The target is a bacterial demethylmenaquinone methyltransferase: MSINKNPEKIKNMFDEISSYYDFMNNVISFGMHYVIKFLAIKELKIEPRTMILDLCCGTGDFTKIISKFYPRARIIGFDISEKMIKLAKIKNPLGVFMQGDCTDLPFEDGEFDYVTMGFGLRNIENRDEAISEIYKVLKKGGKFLQLDFGEHNFISKIFDFVVPLEVKLLKKEPQNYEYLLKSKNEFPEPDELIREFEKHGFKYVKKCCFLFGTISAQIVEK

The starting design is a 94-residue minibinder: DDDDDDDDDDDKEIEKQLKVFLEALKIIIDLFFSNPKLFKMFSEKMGEDEKNELGQAKTLAYYFPHNPKIMKLVKKIMELIKEFFRRYEEEKKQ

Modelled complex:
Amino acid sequence: MSINKNPEKIKNMFDEISSYYDFMNNVISFGMHYVIKFLAIKELKIEPRTMILDLCCGTGDFTKIISKFYPRARIIGFDISEKMIKLAKIKNPLGVFMQGDCTDLPFEDGEFDYVTMGFGLRNIENRDEAISEIYKVLKKGGKFLQLDFGEHNFISKIFDFVVPLEVKLLKKEPQNYEYLLKSKNEFPEPDELIREFEKHGFKYVKKCCFLFGTISAQIVEK
Amino acid sequence: DDDDDDDDDDDKEIEKQLKVFLEALKIIIDLFFSNPKLFKMFSEKMGEDEKNELGQAKTLAYYFPHNPKIMKLVKKIMELIKEFFRRYEEEKKQ
């Protein structure tokens, strides 16, 4: 049975999935996910005429921000979810998106000037392999920006309490928030994560802290 | 190429999110000071934390200096951040 391509049905599918992911993104960031992504991307100071790979691009927020503010750069959005790639193409029809696994990147050594990953690394079972692949595809002097949960502080504790309550009140499925909380609490704090990057040959450049350190971006260089 | 100004779309999204964050921040601050366990969890890096948070707000103002709605929200957020740290120092002494 062929996929129904009725524009109204596609729009409804996007709206439903987008709403759910926007809700979770808002929960994760206390309503600031786009602002935080924007601020993190600006710290990278992307040069014109460079090649950028956005890993775990989801529906394409980083890709959109980079395309709009750095129009002379070339960007590829990359996500394991074909569904997310489909939504990203709807959001940015002129964007270049590829489906695949970030632990086995289909790119040449030294192909990219920048690699970005927003709220994706905590979801990768074999983090070590993903970091190795990222290092491989970056040019010498190229930079990797990683944005995700950071320090386990008082806001992180508030998050542990509030998220189950919000999910219950909004009658969302409990396994979604259980995964979110577990992945947050198991994810390494920024300084440990920086040491993981350094183990793979990266040099530390910068750490950015958002929401009292609850969310953190790290920039490292090949 | 689209005739629409991309800055307008980003401005609207940033304004929307700053409004939500402003209200969330008020709630977070109230929870923090009403709960001794949360109060005790706060990092001894308080000066660095205040500088980082105000710096993020200033960076946002730098990129949107001609948008009065965003500038007003950034100012309110900075005022809440400053008041949070002022109150924390005062209550820490007690």

The site is largely hydrophobic. It takes in the target's Phe30 to Lys42, mostly helical, a second patch around Phe154 and Ile158, and a strand and loop from Cys209 to Phe212.

All structures and outcomes here are computer predictions, not measurements. Each step mutates the reference, meaning the best design so far. Residues belong to the binder unless marked as the target's.

## Step 1

Would you expect glutamate in place of Leu25, glycine in place of Lys45 and glutamine in place of Tyr63 to loosen the binder's hold?

Prediction: Yes, greatly. No reliable complex emerges. Tyr63 lies against target Phe38 and Lys42 in the reference, and Leu25 grazes target Phe212. Removing a ring and adding charge near greasy surface could both hurt.

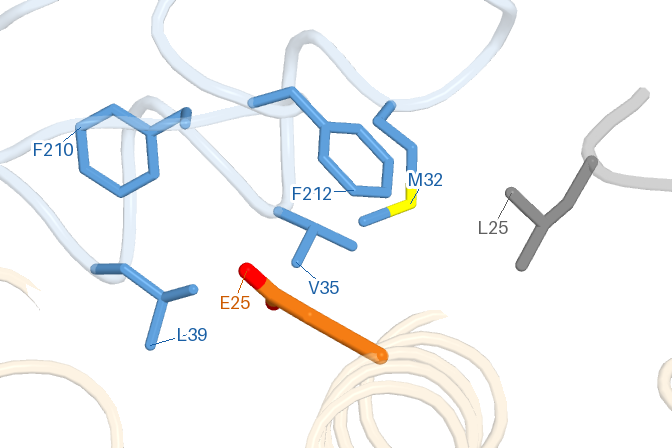
Glutamate at 25 overlaid near target Phe210 and Phe212, with old side chains gray, new ones orange and target residues blue. Throughout, dashed lines are the polar contacts of just the one model drawn; the text counts only contacts that most of the models share.

## Step 2

Would histidine in place of Phe32, tyrosine in place of Leu38 and methionine in place of Phe84 raise or lower binding?

Prediction: Lower it, most likely. His32 gives up target Phe154, which Tyr38 reaches instead of target Ile158. Met84 still meets target Phe212, but Phe85 no longer does. Thinner hydrophobic coverage may be the cost.

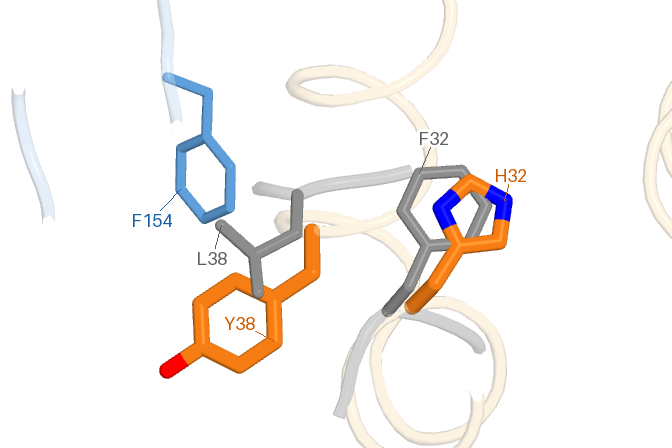
Tyrosine at 38 and histidine at 32, with target Phe154.

## Step 3

Do glycine in place of Val20 and asparagine in place of Gln56 improve complementarity?

Prediction: Yes, binding improves. Asn56 keeps target Phe210, adds target Leu39 and hydrogen-bonds to the backbone of target Cys209, so the shorter amide seems to fit better. Gly20 sheds only marginal contacts. Both mutations enter the reference.

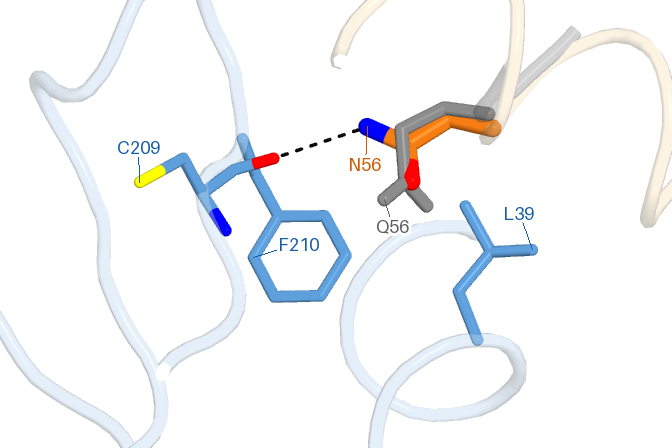
Asparagine at 56, with target Leu39, Cys209 and Phe210.

## Step 4

Would tyrosine in place of Phe21 and leucine in place of Phe32 improve our hit?

Prediction: No, it is a lateral change, so the reference stays. Tyr21 still rests on target Met32 and Leu211, and Leu32 on target Phe154. These similar side chains apparently suffice, although contacts with target His33 and Ile158 lapse elsewhere.

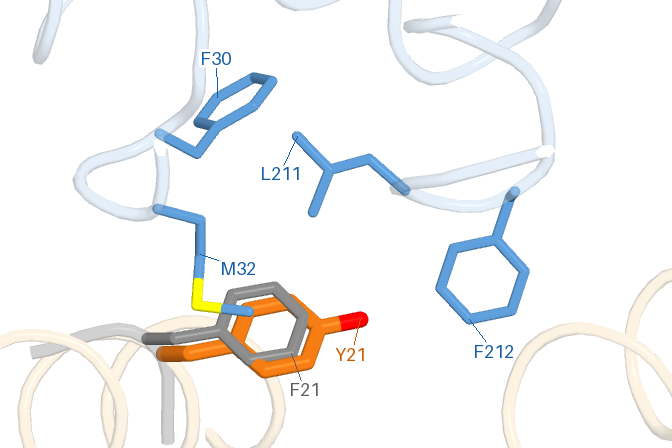
Tyrosine at 21, with target Met32 and Leu211.

## Step 5

Do isoleucine in place of Leu31, arginine in place of Met46 and tyrosine in place of Phe64 enhance binding?

Prediction: Yes, and all three carry forward. Ile31 and Tyr64 retain target Ile158 and Phe38, respectively. Arg46 leaves target Phe154, while Leu38 and Met41 of helix 2 take it up. That repacking may explain the gain.

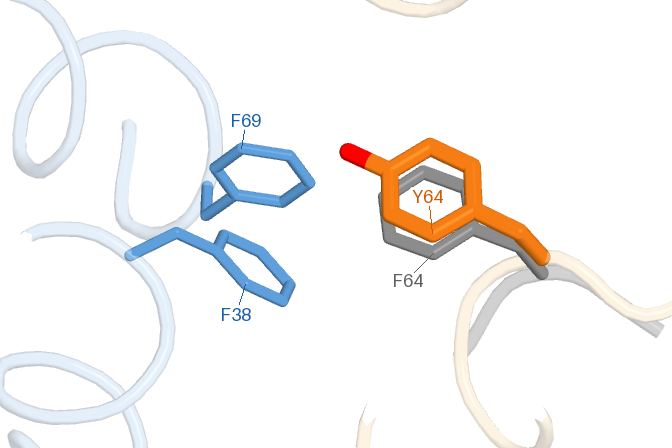
Tyrosine at 64, with target Phe38 and Phe69.

## Step 6

Tighter or looser binding with leucine in place of Glu13 and lysine in place of Asp49?

Prediction: Tighter, making this the reference. Leu13 offers target Tyr34 a nonpolar partner where an acid sat, and Lys49 drops the aspartate's contact with target Phe212. Either could help. Asn52 gains a backbone hydrogen bond to target Cys209, while Glu53 loses one to target Leu211.

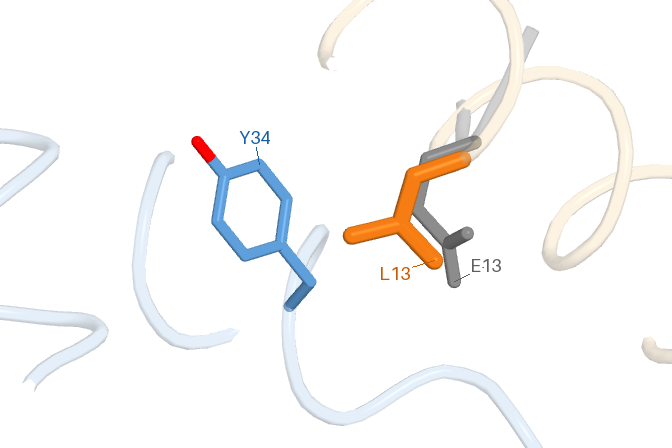
Leucine at 13, with target Tyr34.

## Step 7

Would you expect phenylalanine in place of Leu13, leucine in place of Ile14 and alanine in place of Phe84 to loosen the hold?

Prediction: Yes, considerably. Phe13 stays on target Tyr34, but Leu14 and Asp10 both lose that ring. Ala84 no longer reaches target Phe212. Two aromatic anchors thus appear to suffer together.

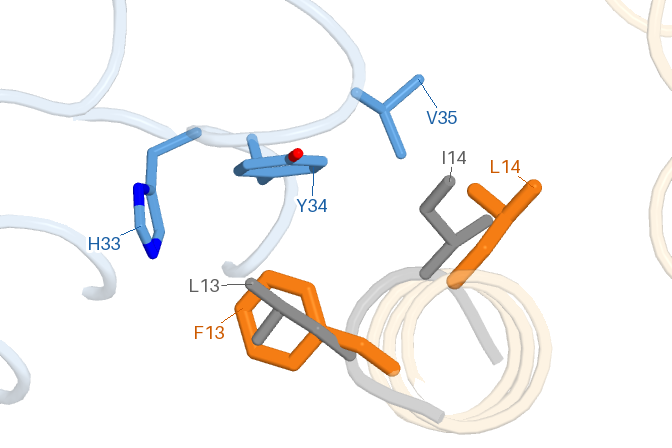
Leucine at 14 and phenylalanine at 13, with target Tyr34 and Val35.

## Step 8

Would phenylalanine in place of Gln17, tyrosine in place of Arg46 and methionine in place of Glu50 raise or lower binding?

Prediction: Lower it sharply. Phe17 cannot reproduce the glutamine's hydrogen bonds to the backbone of target His33, Tyr34 and Val35. Tyr46 and Met50 both find target Phe212, but the binder shifts and loses contacts with target Ile158. The added packing seems poor compensation.

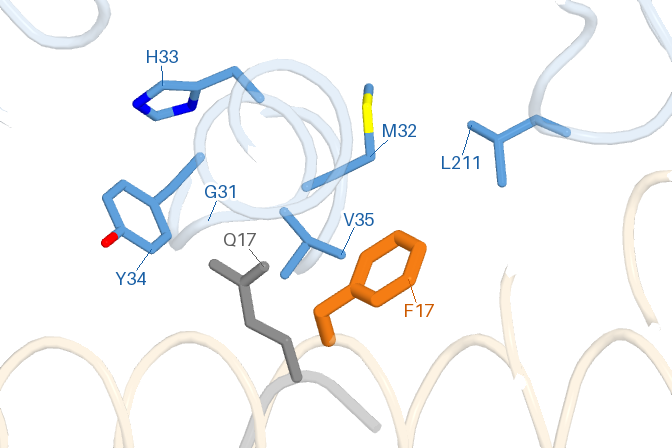
Phenylalanine at 17, with target Gly31 to Val35 and Leu211.

## Step 9

Do glutamate in place of Gln17 and leucine in place of Phe85 improve complementarity?

Prediction: No, binding is essentially unchanged. Glu17 loses its bonds to target His33 but keeps those to the backbone of target Tyr34 and Val35, suggesting that accepting hydrogen bonds matters here. Leu85 leaves target Phe212, which Lys49 now touches. Neither mutation is kept.

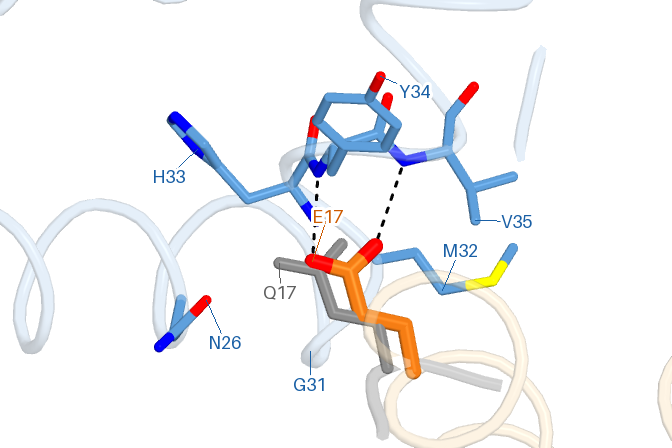
Glutamate at 17, with target His33, Tyr34 and Val35.

## Step 10

Would arginine in place of Lys16 and tyrosine in place of Phe21 improve our hit?

Prediction: No, it is a sideways move. Position 16 has no lasting target contact either way, and Tyr21 again matches phenylalanine against target Met32 and Leu211. The reference stands.

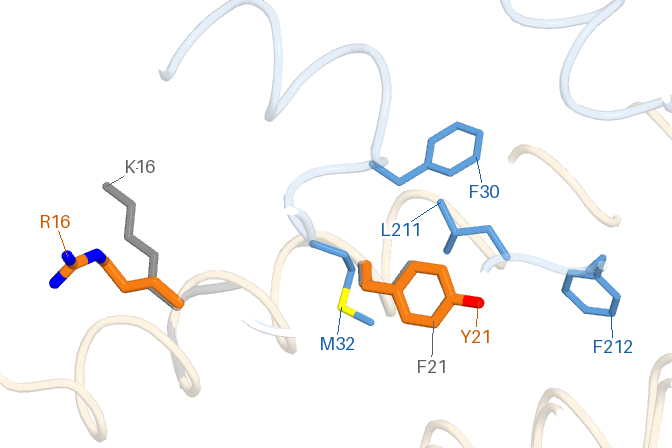
Tyrosine at 21 and arginine at 16, with target Met32 and Leu211.

## Step 11

Do glycine in place of Ala24 and tyrosine in place of Arg46 enhance binding?

Prediction: No, they reduce it. Neither position consistently touches the target before or after, so the contacts leave this unexplained.

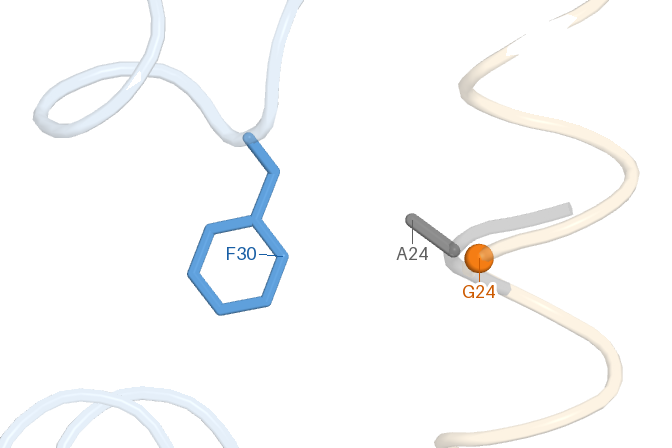
Glycine at 24, with target Phe30.

## Step 12

Tighter or looser binding with glycine in place of Leu18 and leucine in place of Phe32?

Prediction: Looser. Gly18 abandons target Met32 and only brushes target Val35, while Leu32 keeps target Phe154. Since Leu32 was tolerated in step 4, the likelier cause is glycine, which removes packing and can destabilize a helix.

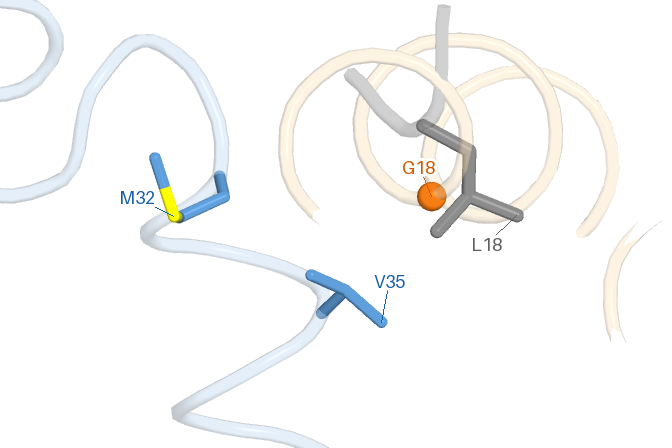
Glycine at 18, with target Met32 and Val35.

## Step 13

Would you expect tryptophan in place of Asp7 and phenylalanine in place of Asn52 to loosen the hold?

Prediction: Yes, markedly. Trp7 trades a salt bridge with target Lys68 for contact with target Lys64 and Asn92. Phe52 trades a backbone hydrogen bond to target Cys209 for target Leu211 and Phe212, and Glu53 lets go of the latter. Bulk apparently substitutes badly for these polar links.

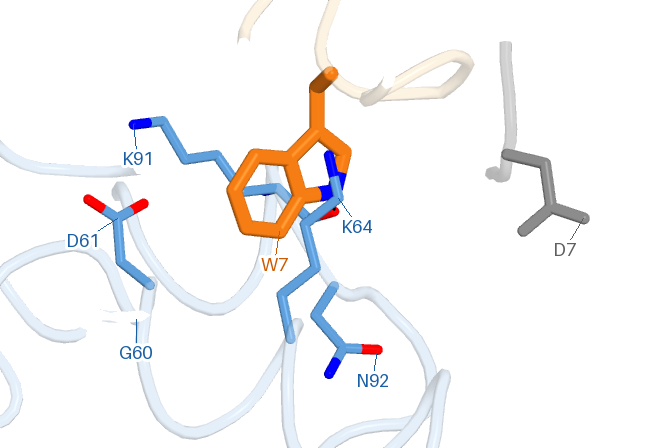
Tryptophan at 7, overlaid on the old binder, with target Lys64 and Asn92.

## Step 14

Would aspartate in place of Asn52 and glycine in place of Tyr63 raise or lower binding?

Prediction: Lower it drastically, with no dependable complex. Gly63 removes the ring lying on target Phe38 and Lys42, and Asp52 lacks the donor that asparagine can offer target Cys209. The echo of step 1 points to Tyr63, though neither step isolates it.

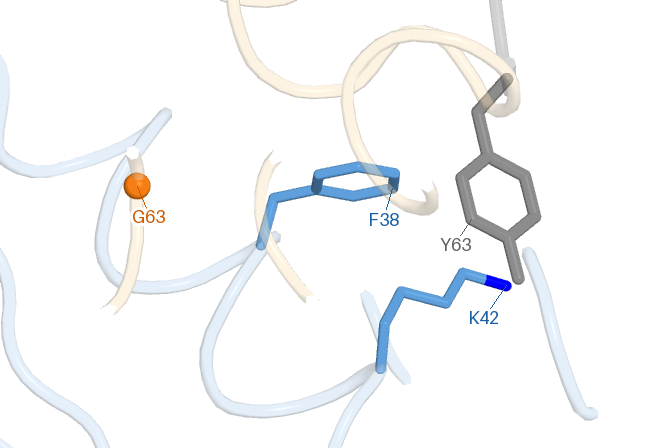
Glycine at 63 overlaid near target Phe38 and Lys42.

## Step 15

Do asparagine in place of Ile14 and tryptophan in place of Leu25 improve complementarity?

Prediction: No, binding worsens greatly. Polar Asn14 loses target Tyr34 and Val35. Trp25 extends from target Phe212 to Leu211, but the binder moves and Asp10 also loses target Tyr34. Lost packing, crowding or both may be responsible.

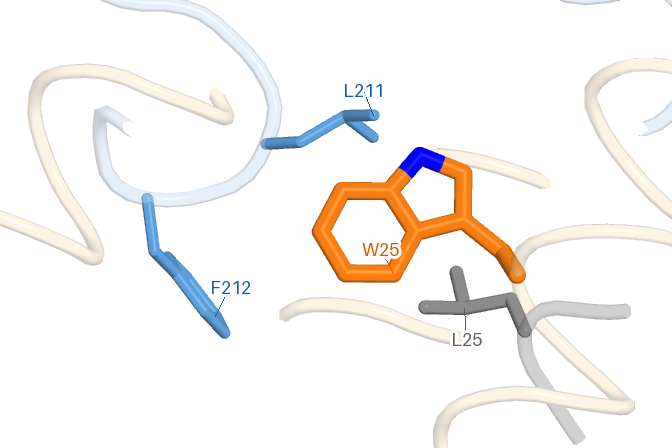
Tryptophan at 25, with target Leu211 and Phe212.

## Step 16

Would arginine in place of Lys16, tyrosine in place of Phe21 and glycine in place of Ala24 improve our hit?

Prediction: No, it comes out about level. Arg16 stays clear of the target, Tyr21 adds target Phe30 to its partners, and Gly24 grazes that same ring. Tolerance of Gly24 here hints that Tyr46 caused the setback in step 11, unless the other mutations compensate.

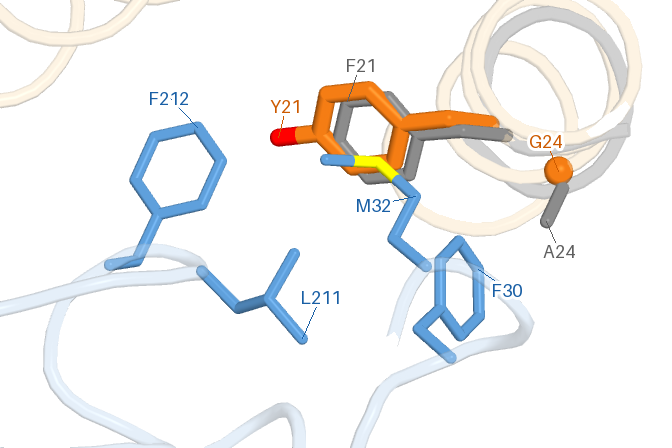
Tyrosine at 21 and glycine at 24, with target Phe30, Met32 and Leu211.

## What the target wants

The best design comes from step 6 and carries Leu13, Gly20, Ile31, Arg46, Lys49, Asn56 and Tyr64. Its interface is confidently modelled, and its predicted binding is far better than the starting design's.

Final sequence: DDDDDDDDDDDKLIEKQLKGFLEALKIIIDIFFSNPKLFKMFSEKRGEKEKNELGNAKTLAYYYPHNPKIMKLVKKIMELIKEFFRRYEEEKKQ

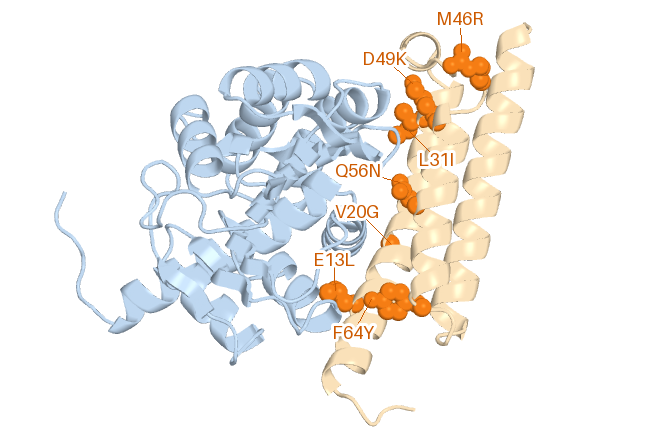
The final complex, with the target pale blue, the binder pale orange and side chains differing from the start as orange spheres.

The predictions favor hydrophobic packing held in register by a few polar links. On helix 1, they favor leucine at 13 and isoleucine at 14 against target Tyr34, leucine at 18 and either phenylalanine or tyrosine at 21 against target Met32, and a hydrogen-bond acceptor at 17 for the target's backbone. Asp7 and Asp10 pair with target Lys68.

Nonpolar side chains at 31, 32, 38 and 41 cover the patch around target Phe154 and Ile158, while Leu25 and Phe84 meet target Phe212. On helix 3, small amides at 52 and 56 suit the backbone of target Cys209, and Leu60 and Tyr63, with Tyr64 just beyond, cover target Phe38.

Because mutations come in groups, individual blame remains an inference. The predictions nevertheless disfavor stripping side chains from 18, 63 or 84, making 14 or 25 polar, and placing large rings at 7, 17, 25, 46 or 52, even where they add contacts.